This page follows a nanobody, a single-domain antibody fragment of 117 residues, as it is modified to bind a SLAP domain-containing protein from Alkalibacillus. The target sequence below may be only one domain of the full protein. The interfaces are generated by a model and the binding effects are computed from them, so nothing here has been measured.

Target sequence: MQRLMFEPKWDKTIADQDRKWIKAQFNQLIFADDSSIQFTILKHAYNHRNHLLVTVLIHNLSDQPVRLDSTIIDWANQATGTFTVPIDIQAKHSMPWTFIFTDYKTPIDEDDELVIRGWCKKS

The site combines helices, strands and loops. One target helix offers Lys9, Trp10 and Thr13, and another offers Asp18, Trp21 and Ile22. The strands contribute Lys43, Asn47, Leu53, Thr55, Trp97, Thr98 and Ile100, while Ile14, His48 and Arg49 sit in loops. It is a mixed surface: greasy and aromatic patches lie among polar and positively charged groups.

Starting nanobody sequence: QVQLQESGGGLVEAGGSLRLSCLGSGLSAIWIEAGWFRQAPGKEREFVASINGQIDDTNYADSVKGRFTISRDNAKNTVYLQMSSLKPEDTAVYYCAGDFALTDLVWGQGTQVTVSS

Co-folded model of the target and the binder:
Amino acid sequence: MQRLMFEPKWDKTIADQDRKWIKAQFNQLIFADDSSIQFTILKHAYNHRNHLLVTVLIHNLSDQPVRLDSTIIDWANQATGTFTVPIDIQAKHSMPWTFIFTDYKTPIDEDDELVIRGWCKKS
Amino acid sequence: QVQLQESGGGLVEAGGSLRLSCLGSGLSAIWIEAGWFRQAPGKEREFVASINGQIDDTNYADSVKGRFTISRDNAKNTVYLQMSSLKPEDTAVYYCAGDFALTDLVWGQGTQVTVSS
């Protein structure tokens, strides 16, 4: 059974209203029997330097903890970036996170999917 | 609705120090990033400093590196700008900006910093 978790800094500082809203969004989701990483987009916005902020639920649908380290993530053909999430996402857990894309194409279509494209490997 | 209020501005002698505060209120949402900008008379608003709260990364404009420090106090929902070795060219209105996970960008109203020779 998929469960919701929060990264420690998020957990300490999130407002009760936002926590409840995220739980409600999570509880509406139906997951296929899948052992992959998937994303649900919650909101996009633009930061004070006009970079694209995308807040998602990261779903670990597998039976193992997963760490996103130097992971290439595309949002369709409109944005791409390389990201590291600093903690493990536990098996069968979903976690909110915000990705910041410095390069993107407008207009943004939130119906497009975020997908992992690959990893930046050390030799 | 999140609101930001700056404080701590004022008049200070060159070489002095000043600490600006930016208090978030309302929804108290997750600070993804916080930033300080400034605008001097007759100039465009310019970036001063930012902090990314998810990965503890900071950025500074070249003109303030080594003199200014941005920091957060999550318990107080407050972002600080510690300014040291102040110069007359640091004279400006300083604005706080907040980038939150579930809300749009929020700006404060600004606080005046005046550095005298």
């Amino acid at each position: 059974m998929q469960r919701l978790m929060f990264e420690p800094k998020w957990d300490k500082t999130i407002a009760d209203q936002d926590r409840k809203w995220i739980k409600a969004q999570f509880n509406q989701l139906i997951f296929a029997d899948d052992s992959s990483i998937q994303f649900t987009i919650l909101k996009h916005a633009y930061n004070h330097r006009n970079h694209l902020l995308v807040t998602v639920l990261i779903h670990n649908l597998s039976d193992q903890p997963v760490r996103l380290d130097s992971t290439i993530i595309d949002w369709a053909n409109q944005a791409t970036g390389t990201f590291t999430v600093p903690i493990d996402i536990q098996a069968k857990h979903s976690m909110p996170w915000t990705f910041i894309f410095t390069d993107y194409k407008t207009p943004i279509d939130e119906d497009d999917e975020l997908v992992i494209r690959g990893w930046c490997k050390k030799s | 609705q999140v609101q930001l209020q700056e404080s701590g501005g004022g008049l200070v002698e060159a070489g002095g120090s000043l600490r600006l505060s930016c208090l978030g209120s309302g929804l108290s949402a997750i600070w993804i990033e916080a930033g300080w900008f400034r605008q001097a008379p007759g100039k465009e608003r310019e970036f001063v400093a930012s902090i990314n709260g998810q990965i503890d990364d900071t950025n500074y404009a070249d003109s303030v590196k080594g003199r200014f420090t941005i920091s957060r106090d999550n318990a107080k929902n407050t972002v600080y700008l510690q300014m040291s070795s102040l110069k007359p060219e640091d004279t400006a209105v300083y604005y706080c900006a907040g980038d939150f996970a579930l809300t749009d960008l929020v700006w404060g109203q600004g606080t005046q910093v005046t550095v005298s020779s």

Residues are numbered sequentially along each chain, not by an antibody scheme. In the starting model, the nanobody's CDR1 reaches Trp10, Thr13, Ile14 and the strands, CDR2 meets Lys9, Trp10, Trp97 and Thr98, and CDR3 spans from Trp21 to His48. Each step below is compared with the best design so far, which at first is the starting nanobody.

## Step 1: Q54Y

This swap replaces Gln54, in the nanobody's CDR2, with tyrosine. The variant is predicted to bind worse, so the starting design remains the best design so far. Gln54 makes hydrogen bonds to the target's Trp10 and to the backbone of Thr98, and lies against Trp97 and Thr98. Tyr54 keeps the Trp10 bond and the Trp97 contact and adds Lys9, but loses Thr98 altogether. The nanobody's Asp56 also loses its salt bridge with Lys9. A likely reason is that the bulkier ring cannot replace the polar contacts that the slim amide makes.

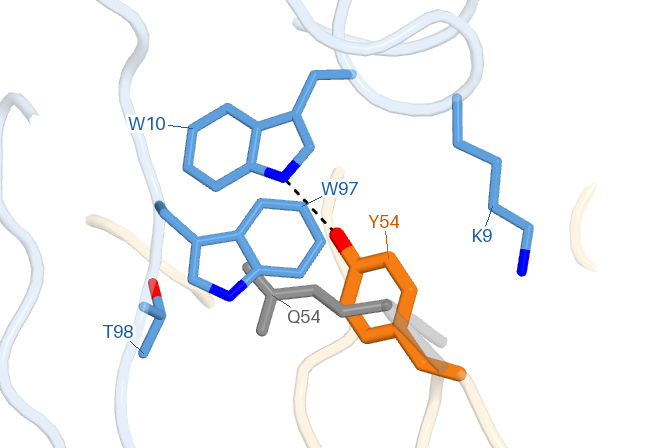
Close-up of Q54Y, with the old side chain in gray, the new one in orange and target residues Lys9, Trp10, Trp97 and Thr98 in blue. Here and below, any dashes link polar atoms that lie close in one sampled model; the text goes by what most predictions agree on, which may be fewer bonds.

## Step 2: I32T

Here Ile32 in CDR1 becomes threonine. Predicted binding gets worse, and the starting design is kept. Ile32 sits against the target's Leu53, Thr98 and Ile100. Thr32 still meets Leu53 and Thr98 but no longer reaches Ile100, and the neighboring Ile30 loses its contact with Thr13. Threonine is smaller and more polar than isoleucine, which probably suits this greasy patch less well.

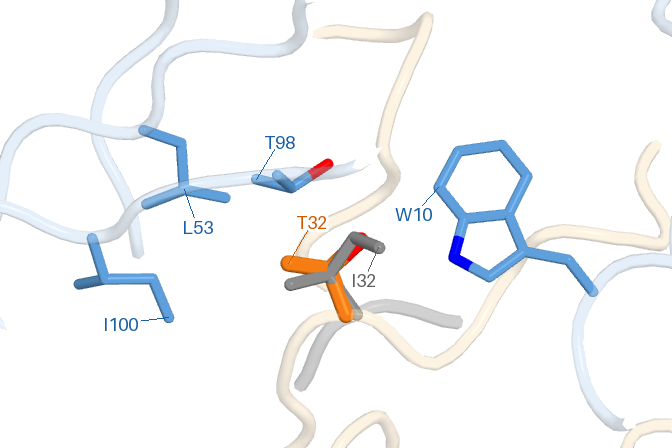
Close-up of I32T, showing target residues Trp10, Leu53, Thr98 and Ile100.

## Step 3: I30N

Ile30, also in CDR1, is exchanged for asparagine. The result is predicted to bind better than the starting design, and I30N is carried forward. Before the swap, Ile30 lies against the target's Trp10, Thr13 and Ile14; afterward, Asn30 contacts only Ile14. A greasy side chain has given way to a polar one with fewer contacts, so the contact list does not explain the gain.

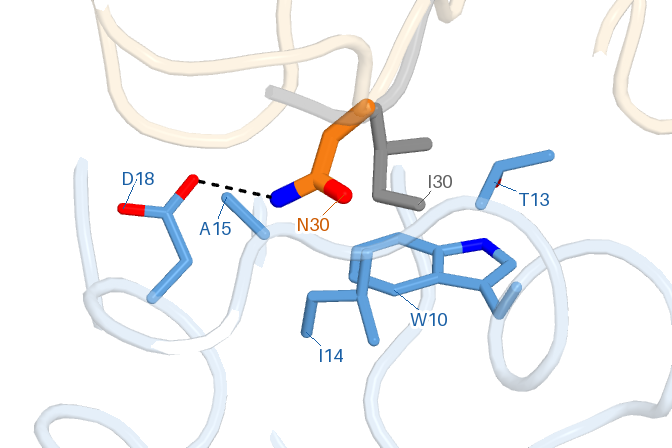
Close-up of I30N, showing target residues Trp10, Thr13, Ile14, Ala15 and Asp18.

## Step 4: L102K/T103I

Two neighbors in CDR3 change together: Leu102 to lysine and Thr103 to isoleucine. The pair is predicted to bind far worse, and the design with Asn30 stays in place. Leu102 nestles against the target's Asp18, Trp21 and Ile22, whereas Thr103 only grazes Lys43 and Ala45. The model does not place the variant reliably, so its new contacts cannot be read. Putting a charged lysine where leucine met Trp21 and Ile22 is a plausible cost, but the two swaps are not separated here.

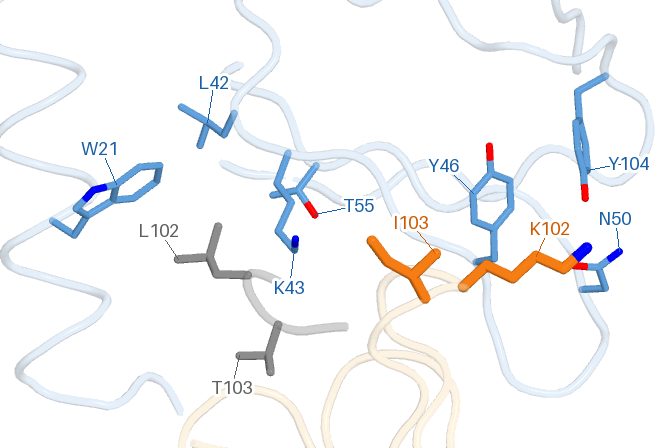
Close-up of L102K/T103I, with the variant laid onto the earlier design's pose and target residues Trp21, Leu42, Lys43, Tyr46, Asn50, Thr55 and Tyr104 drawn.

## Step 5: T103W

This time Thr103 changes alone, to tryptophan. Predicted binding is about the same, and the best design so far keeps its threonine. Thr103 makes only slight contact with the target's Lys43 and Ala45, while Trp103 forms a hydrogen bond to Asp18. The added bond brings no clear predicted benefit, and the contacts do not show what offsets it.

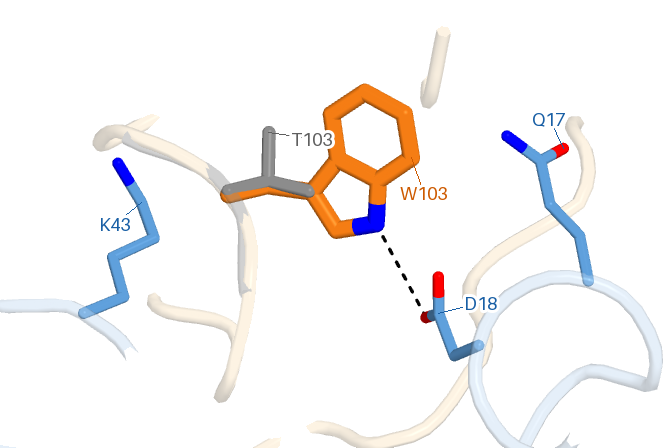
Close-up of T103W, showing target residues Gln17, Asp18 and Lys43.

## Step 6: N30L/E33Y

Both swaps are in CDR1: Asn30 becomes leucine and Glu33 becomes tyrosine. Together they are predicted to bind worse, so Asn30 and Glu33 stay. Leu30 trades the target's Ile14 for Trp10 and Thr13. Glu33 has a hydrogen bond to Asn47 and rests on His48 and Ile100; Tyr33 touches Asn47, His48 and Arg49 but makes no hydrogen bond. Nearby, the nanobody's Asp99 loses its bond to the backbone of His48, and its Arg72 comes close to the like-charged Lys9. The lost Glu33 bond may matter, though the pair does not show which swap does the harm.

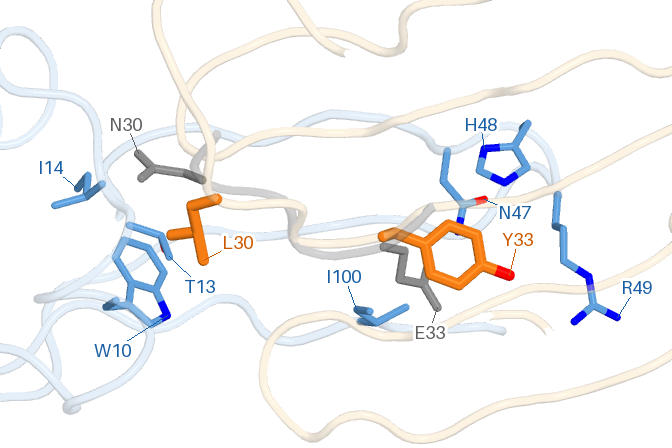
Close-up of N30L/E33Y, showing target residues Trp10, Thr13, Ile14, Asn47, His48, Arg49 and Ile100.

## Step 7: S50A/L105V

Ser50 in CDR2 becomes alanine while Leu105 in CDR3 becomes valine. The pair is predicted to bind about as well as the best design so far, which is left unchanged. Residue 50 grazes the target's His48 and Arg49 with either side chain. Leu105 lies against Asn47 and His48, and the shorter Val105 keeps only His48. Elsewhere, Glu33 gains a salt bridge with Arg49, but Ala101 loses a backbone hydrogen bond to Thr55. These gains and losses may roughly cancel.

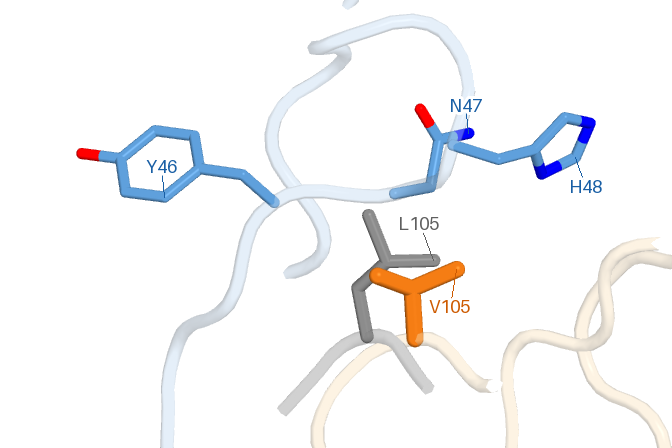
Close-up of L105V, from the S50A/L105V pair, showing target residues Tyr46, Asn47 and His48.

## Step 8: L105P

Leu105 changes again, now alone and to proline. This variant is predicted to bind better and becomes the best design so far, carrying Asn30 and Pro105. The contacts themselves look thinner: Leu105 rested on the target's Asn47 and His48, while Pro105 only skims Tyr46 and His48, and Glu33 loses Ile100. The interface therefore does not account for the gain. Proline's ring restricts the backbone, so a stiffer loop is one possibility, but the contacts cannot confirm it.

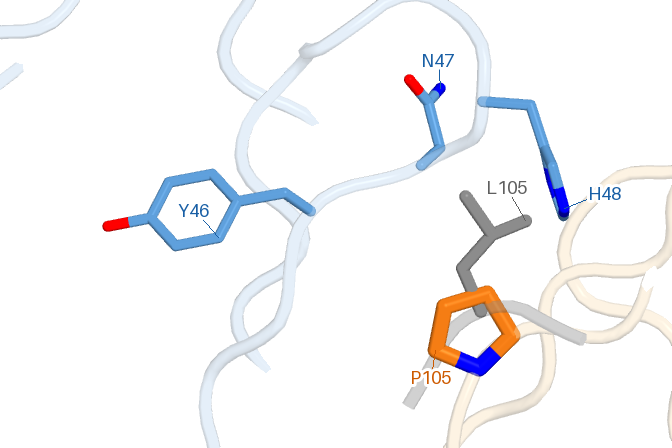
Close-up of L105P, showing target residues Tyr46, Asn47 and His48.

## Step 9: N30V/L102F

Asn30 in CDR1 becomes valine and Leu102 in CDR3 becomes phenylalanine. The double swap is predicted to bind better, and both changes are carried forward alongside Pro105. In the current model, Asn30 touches the target's Trp10 and Thr13 and hydrogen-bonds to Thr13; Val30 gives up those bonds and meets Trp10 and Ile14. Phe102 keeps Leu102's contacts with Asp18, Trp21, Ile22 and Lys43 and adds Trp10 and Thr55. Two bonds go elsewhere: Ala101's backbone bond to Thr55 and Asp104's salt bridge with Lys43. The larger aromatic ring probably suits this Trp-rich pocket, but the share of each swap is unknown.

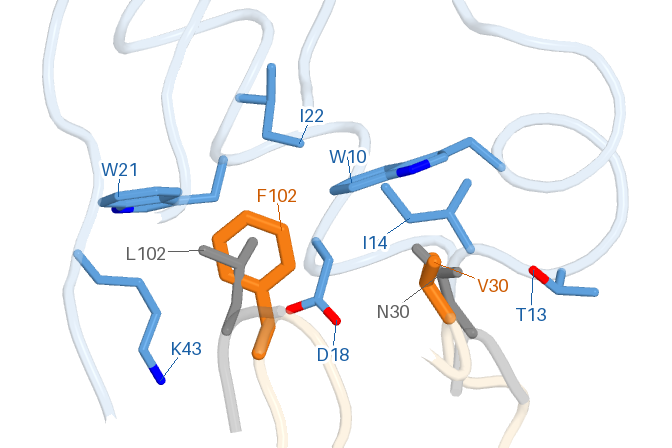
Close-up of N30V/L102F, showing target residues Trp10, Thr13, Ile14, Asp18, Trp21, Ile22 and Lys43.

## Step 10: V30I/N52F

Val30 is lengthened to isoleucine, and Asn52 in CDR2 becomes phenylalanine. Predicted binding falls far below that of the best design so far, which keeps Val30 and Asn52. On paper, direct contacts increase: Ile30 adds the target's Thr13 to Trp10 and Ile14, and Phe52 rests on Ile100, which Asn52 only brushed. Yet the backbone bond between the nanobody's Ala29 and Thr13 is lost, and Arg72 again nears Lys9, where like charges should repel. Whether this accounts for so large a drop is unclear, and neither swap is isolated.

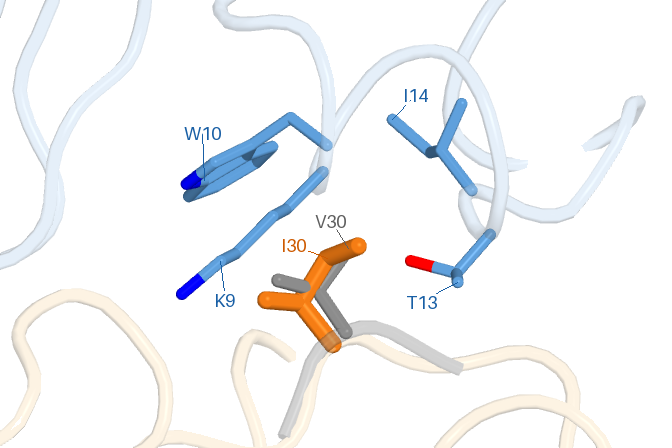
Close-up of V30I, from the V30I/N52F pair, showing target residues Lys9, Trp10, Thr13 and Ile14.

## Step 11: I32L/A97S

Ile32 in CDR1 becomes leucine, and Ala97 at the start of CDR3 becomes serine. The two together are predicted to bind far worse, so neither is kept. Ile32 touches the target's Leu53, Thr98 and Ile100, but Leu32 holds only Thr98. Ala97 rests on His48, which Ser97 merely grazes. Asp99 meanwhile exchanges its contacts with His48 for a hydrogen bond to Asn47. Leucine is as greasy as isoleucine, so a difference in shape may matter at position 32, though A97S could also contribute.

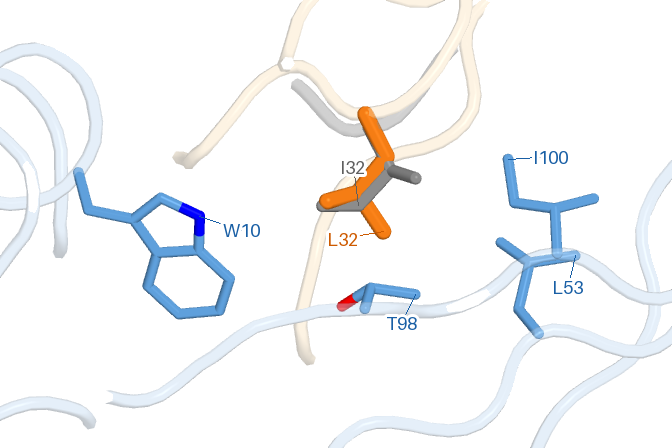
Close-up of I32L, from the I32L/A97S pair, showing target residues Trp10, Leu53, Thr98 and Ile100.

## Step 12: D99V/A101L

Two CDR3 residues turn greasier: Asp99 to valine and Ala101 to leucine. The pair is predicted to bind better and is carried forward. Asp99 has hydrogen bonds to the target's His48, side chain and backbone, and touches Asn47; Val99 gives up the bonds and lies against Asn47 and Leu53. Leu101 keeps Ala101's contact with Trp10 and adds Ile14. Ser28 also gains a hydrogen bond to the backbone of Thr13, while Ile32 loses Leu53 and Ile100. Greasy side chains probably fit Leu53 and Ile14 well, but the two swaps cannot be credited separately.

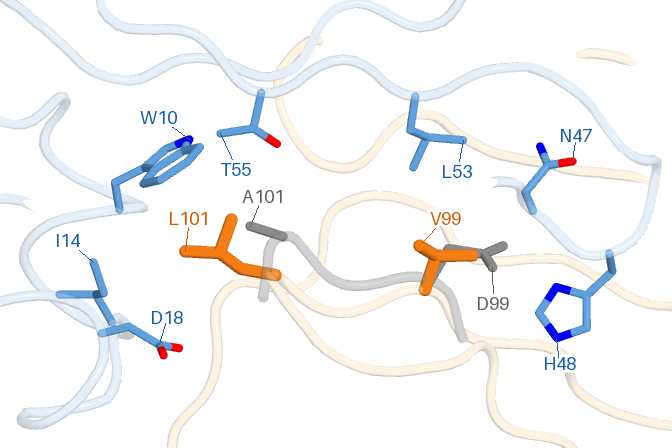
Close-up of D99V/A101L, showing target residues Trp10, Ile14, Asp18, Asn47, His48, Leu53 and Thr55.

## Step 13: A29L/S50V

Ala29 in CDR1 becomes leucine and Ser50 in CDR2 becomes valine. Little changes in predicted binding, and the best design so far stands. Ala29's backbone bond with the target's Thr13 gives way to a glancing contact, and Ser28 loses its own bond to Thr13's backbone. In exchange, Val30 touches Thr13 and Ile32 regains Leu53. Residue 50 only grazes Arg49 before and after. The new greasy contacts may make up for the lost bonds.

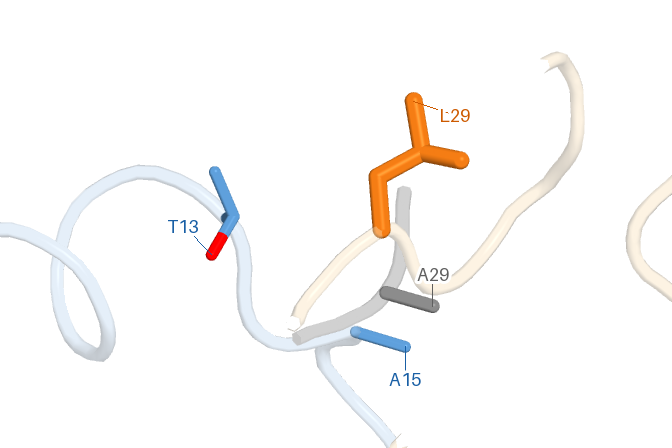
Close-up of A29L, from the A29L/S50V pair, showing target residues Thr13 and Ala15.

## Step 14: S28T

Ser28 in CDR1 gains a methyl group by becoming threonine. The variant is predicted to bind about the same, and serine is retained. Ser28 hydrogen-bonds to the backbone of the target's Thr13; Thr28 loses that bond and lies against Ala15 instead. One modest contact seems to stand in for another.

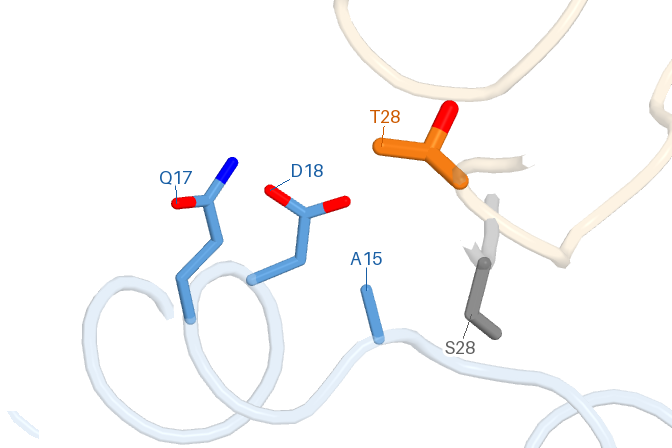
Close-up of S28T, with the old binder laid onto the new pose and target residues Ala15, Gln17 and Asp18 drawn.

## Step 15: I32R/Q54T

Ile32 in CDR1 becomes arginine, and Gln54 in CDR2 becomes threonine. This combination is predicted to bind far worse, and both original residues stay. Ile32 currently rests on the target's Trp10 and Thr98; Arg32 keeps Thr98 and gains a hydrogen bond to Thr55. Thr54 retains the bond to Thr98's backbone and the contact with Trp97, but loses the bond to Trp10. Backbone bonds from Ala29 to Thr13 and from Gly53 to Lys9 disappear too. A positive charge in a largely greasy patch is a likely burden, though Q54T may add to the loss.

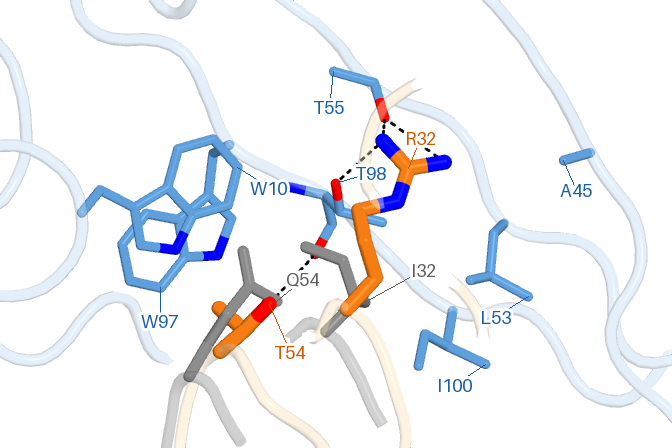
Close-up of I32R/Q54T, showing target residues Trp10, Ala45, Leu53, Thr55, Trp97, Thr98 and Ile100.

## Step 16: D104P

Asp104, near the end of CDR3, becomes proline. Predicted binding is about the same, so the aspartate stays. Its earlier salt bridge with the target's Lys43 is already absent from the best design so far, and neither Asp104 nor Pro104 holds a steady contact with the target. With no contact to lose, a small effect is unsurprising.

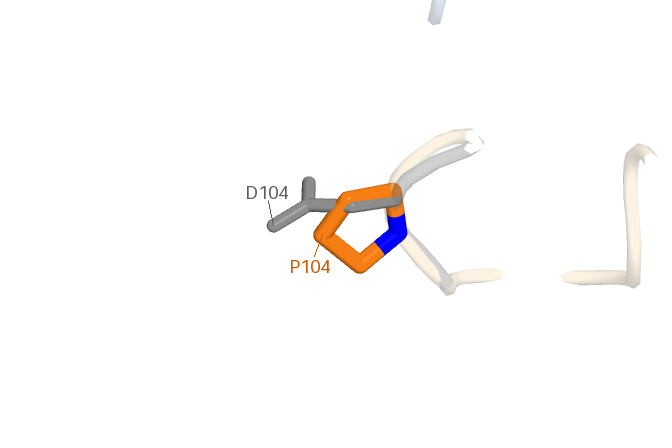
Close-up of D104P, with no target residue near enough to be drawn.

## Step 17: S28Y/V30T

Two CDR1 positions change: Ser28 to tyrosine and Val30 to threonine. The pair is predicted to bind far worse, and the best design so far is unchanged. Locally the contacts look richer. Tyr28 keeps the bond to the backbone of the target's Thr13 and adds Ala15; Thr30 keeps Trp10 and Ile14 and gains hydrogen bonds to Asp18 and to Ala15's backbone. But Ala29 and Gly53 lose their backbone bonds to Thr13 and Lys9, and Gln54 loses its bond to Trp10. Those losses may outweigh the local gains, but the contacts do not assign blame to either swap.

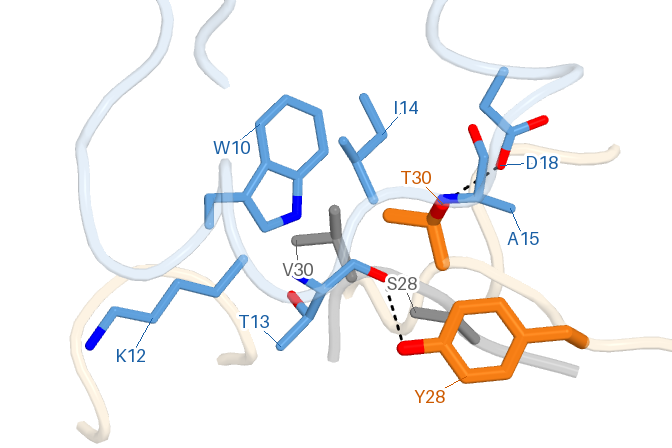
Close-up of S28Y/V30T, showing target residues Trp10, Lys12, Thr13, Ile14, Ala15 and Asp18.

## Step 18: G98V/L101R

Gly98 and Leu101, both in CDR3, become valine and arginine. Predicted binding is far worse, and neither swap is adopted. Residue 98 only skims the target's His48 in both versions. Leu101 lies against Trp10 and Ile14, while Arg101 keeps Trp10 alone. The CDR1 bonds from Ser28 and Ala29 to Thr13 also vanish. Swapping a greasy side chain for a charged one beside Ile14 is a plausible cause, although G98V is not ruled out.

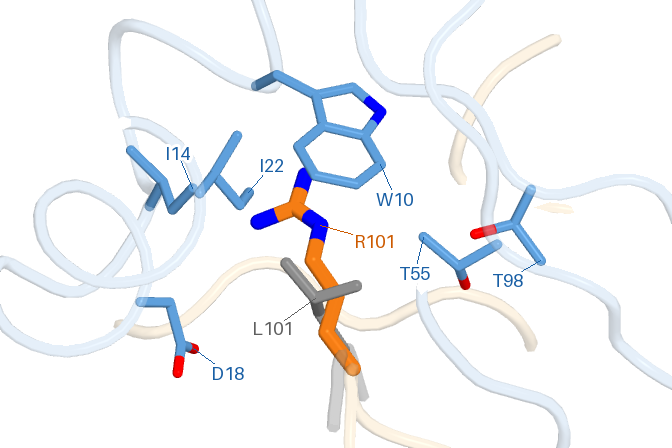
Close-up of G98V/L101R at position 101, showing target residues Trp10, Ile14, Asp18, Ile22, Thr55 and Thr98.

## The overall best design

The best design is the one reached at step 12. It differs from the starting nanobody by I30V, D99V, A101L, L102F and L105P, and is predicted to bind far better.

Final nanobody sequence: QVQLQESGGGLVEAGGSLRLSCLGSGLSAVWIEAGWFRQAPGKEREFVASINGQIDDTNYADSVKGRFTISRDNAKNTVYLQMSSLKPEDTAVYYCAGVFLFTDPVWGQGTQVTVSS

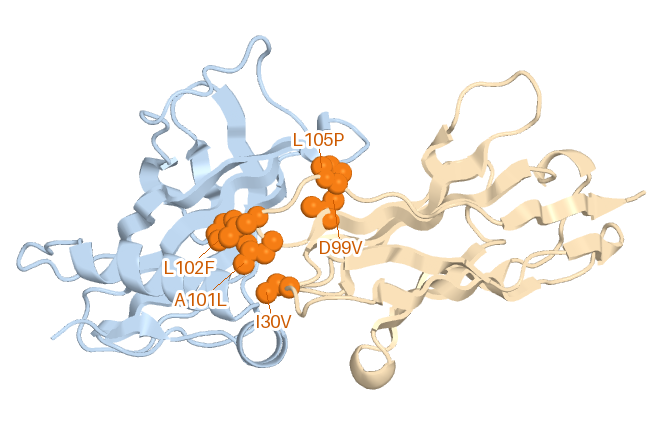
The whole final complex, with the target in pale blue, the binder in pale orange and the side chains that differ from the start as orange spheres.

## What this target wants from a binder

The predictions favor a greasy CDR3 against the target's helices and the neighboring strands. Position 102 does best with a large aromatic: Phe102 reaches Asp18, Trp21, Ile22, Lys43 and Thr55. Val99 and Leu101 extend this surface to Leu53 and to Trp10 and Ile14. Both the 99/101 pair and Phe102 arrived with company, so their individual worth is unsettled. Proline at 105 is the clearer case, since it helped alone where valine, tested with S50A, made no difference.

In CDR1, the predictions favor keeping isoleucine at 32. Threonine alone was worse, and leucine and arginine were far worse in pairs. Position 30 is harder to read: asparagine improved on isoleucine by itself, and valine came in with Phe102, while leucine, isoleucine and threonine all fell short alongside other swaps. Glu33, which bonds to Asn47, is best left alone, though its only test was in a pair.

In CDR2, Gln54 is favored for its polar contacts with Trp10 and Thr98. Tyrosine alone was worse, and threonine was part of a pair that was far worse.

Charged side chains facing the greasy patches are best avoided: lysine at 102, arginine at 32 and arginine at 101 each appeared in a pair predicted to be far worse. Positions 28, 103 and 104 tolerated threonine, tryptophan and proline respectively, with little predicted effect. Finally, extra contacts are a poor guide by themselves, since several swaps that added them were still predicted to bind worse.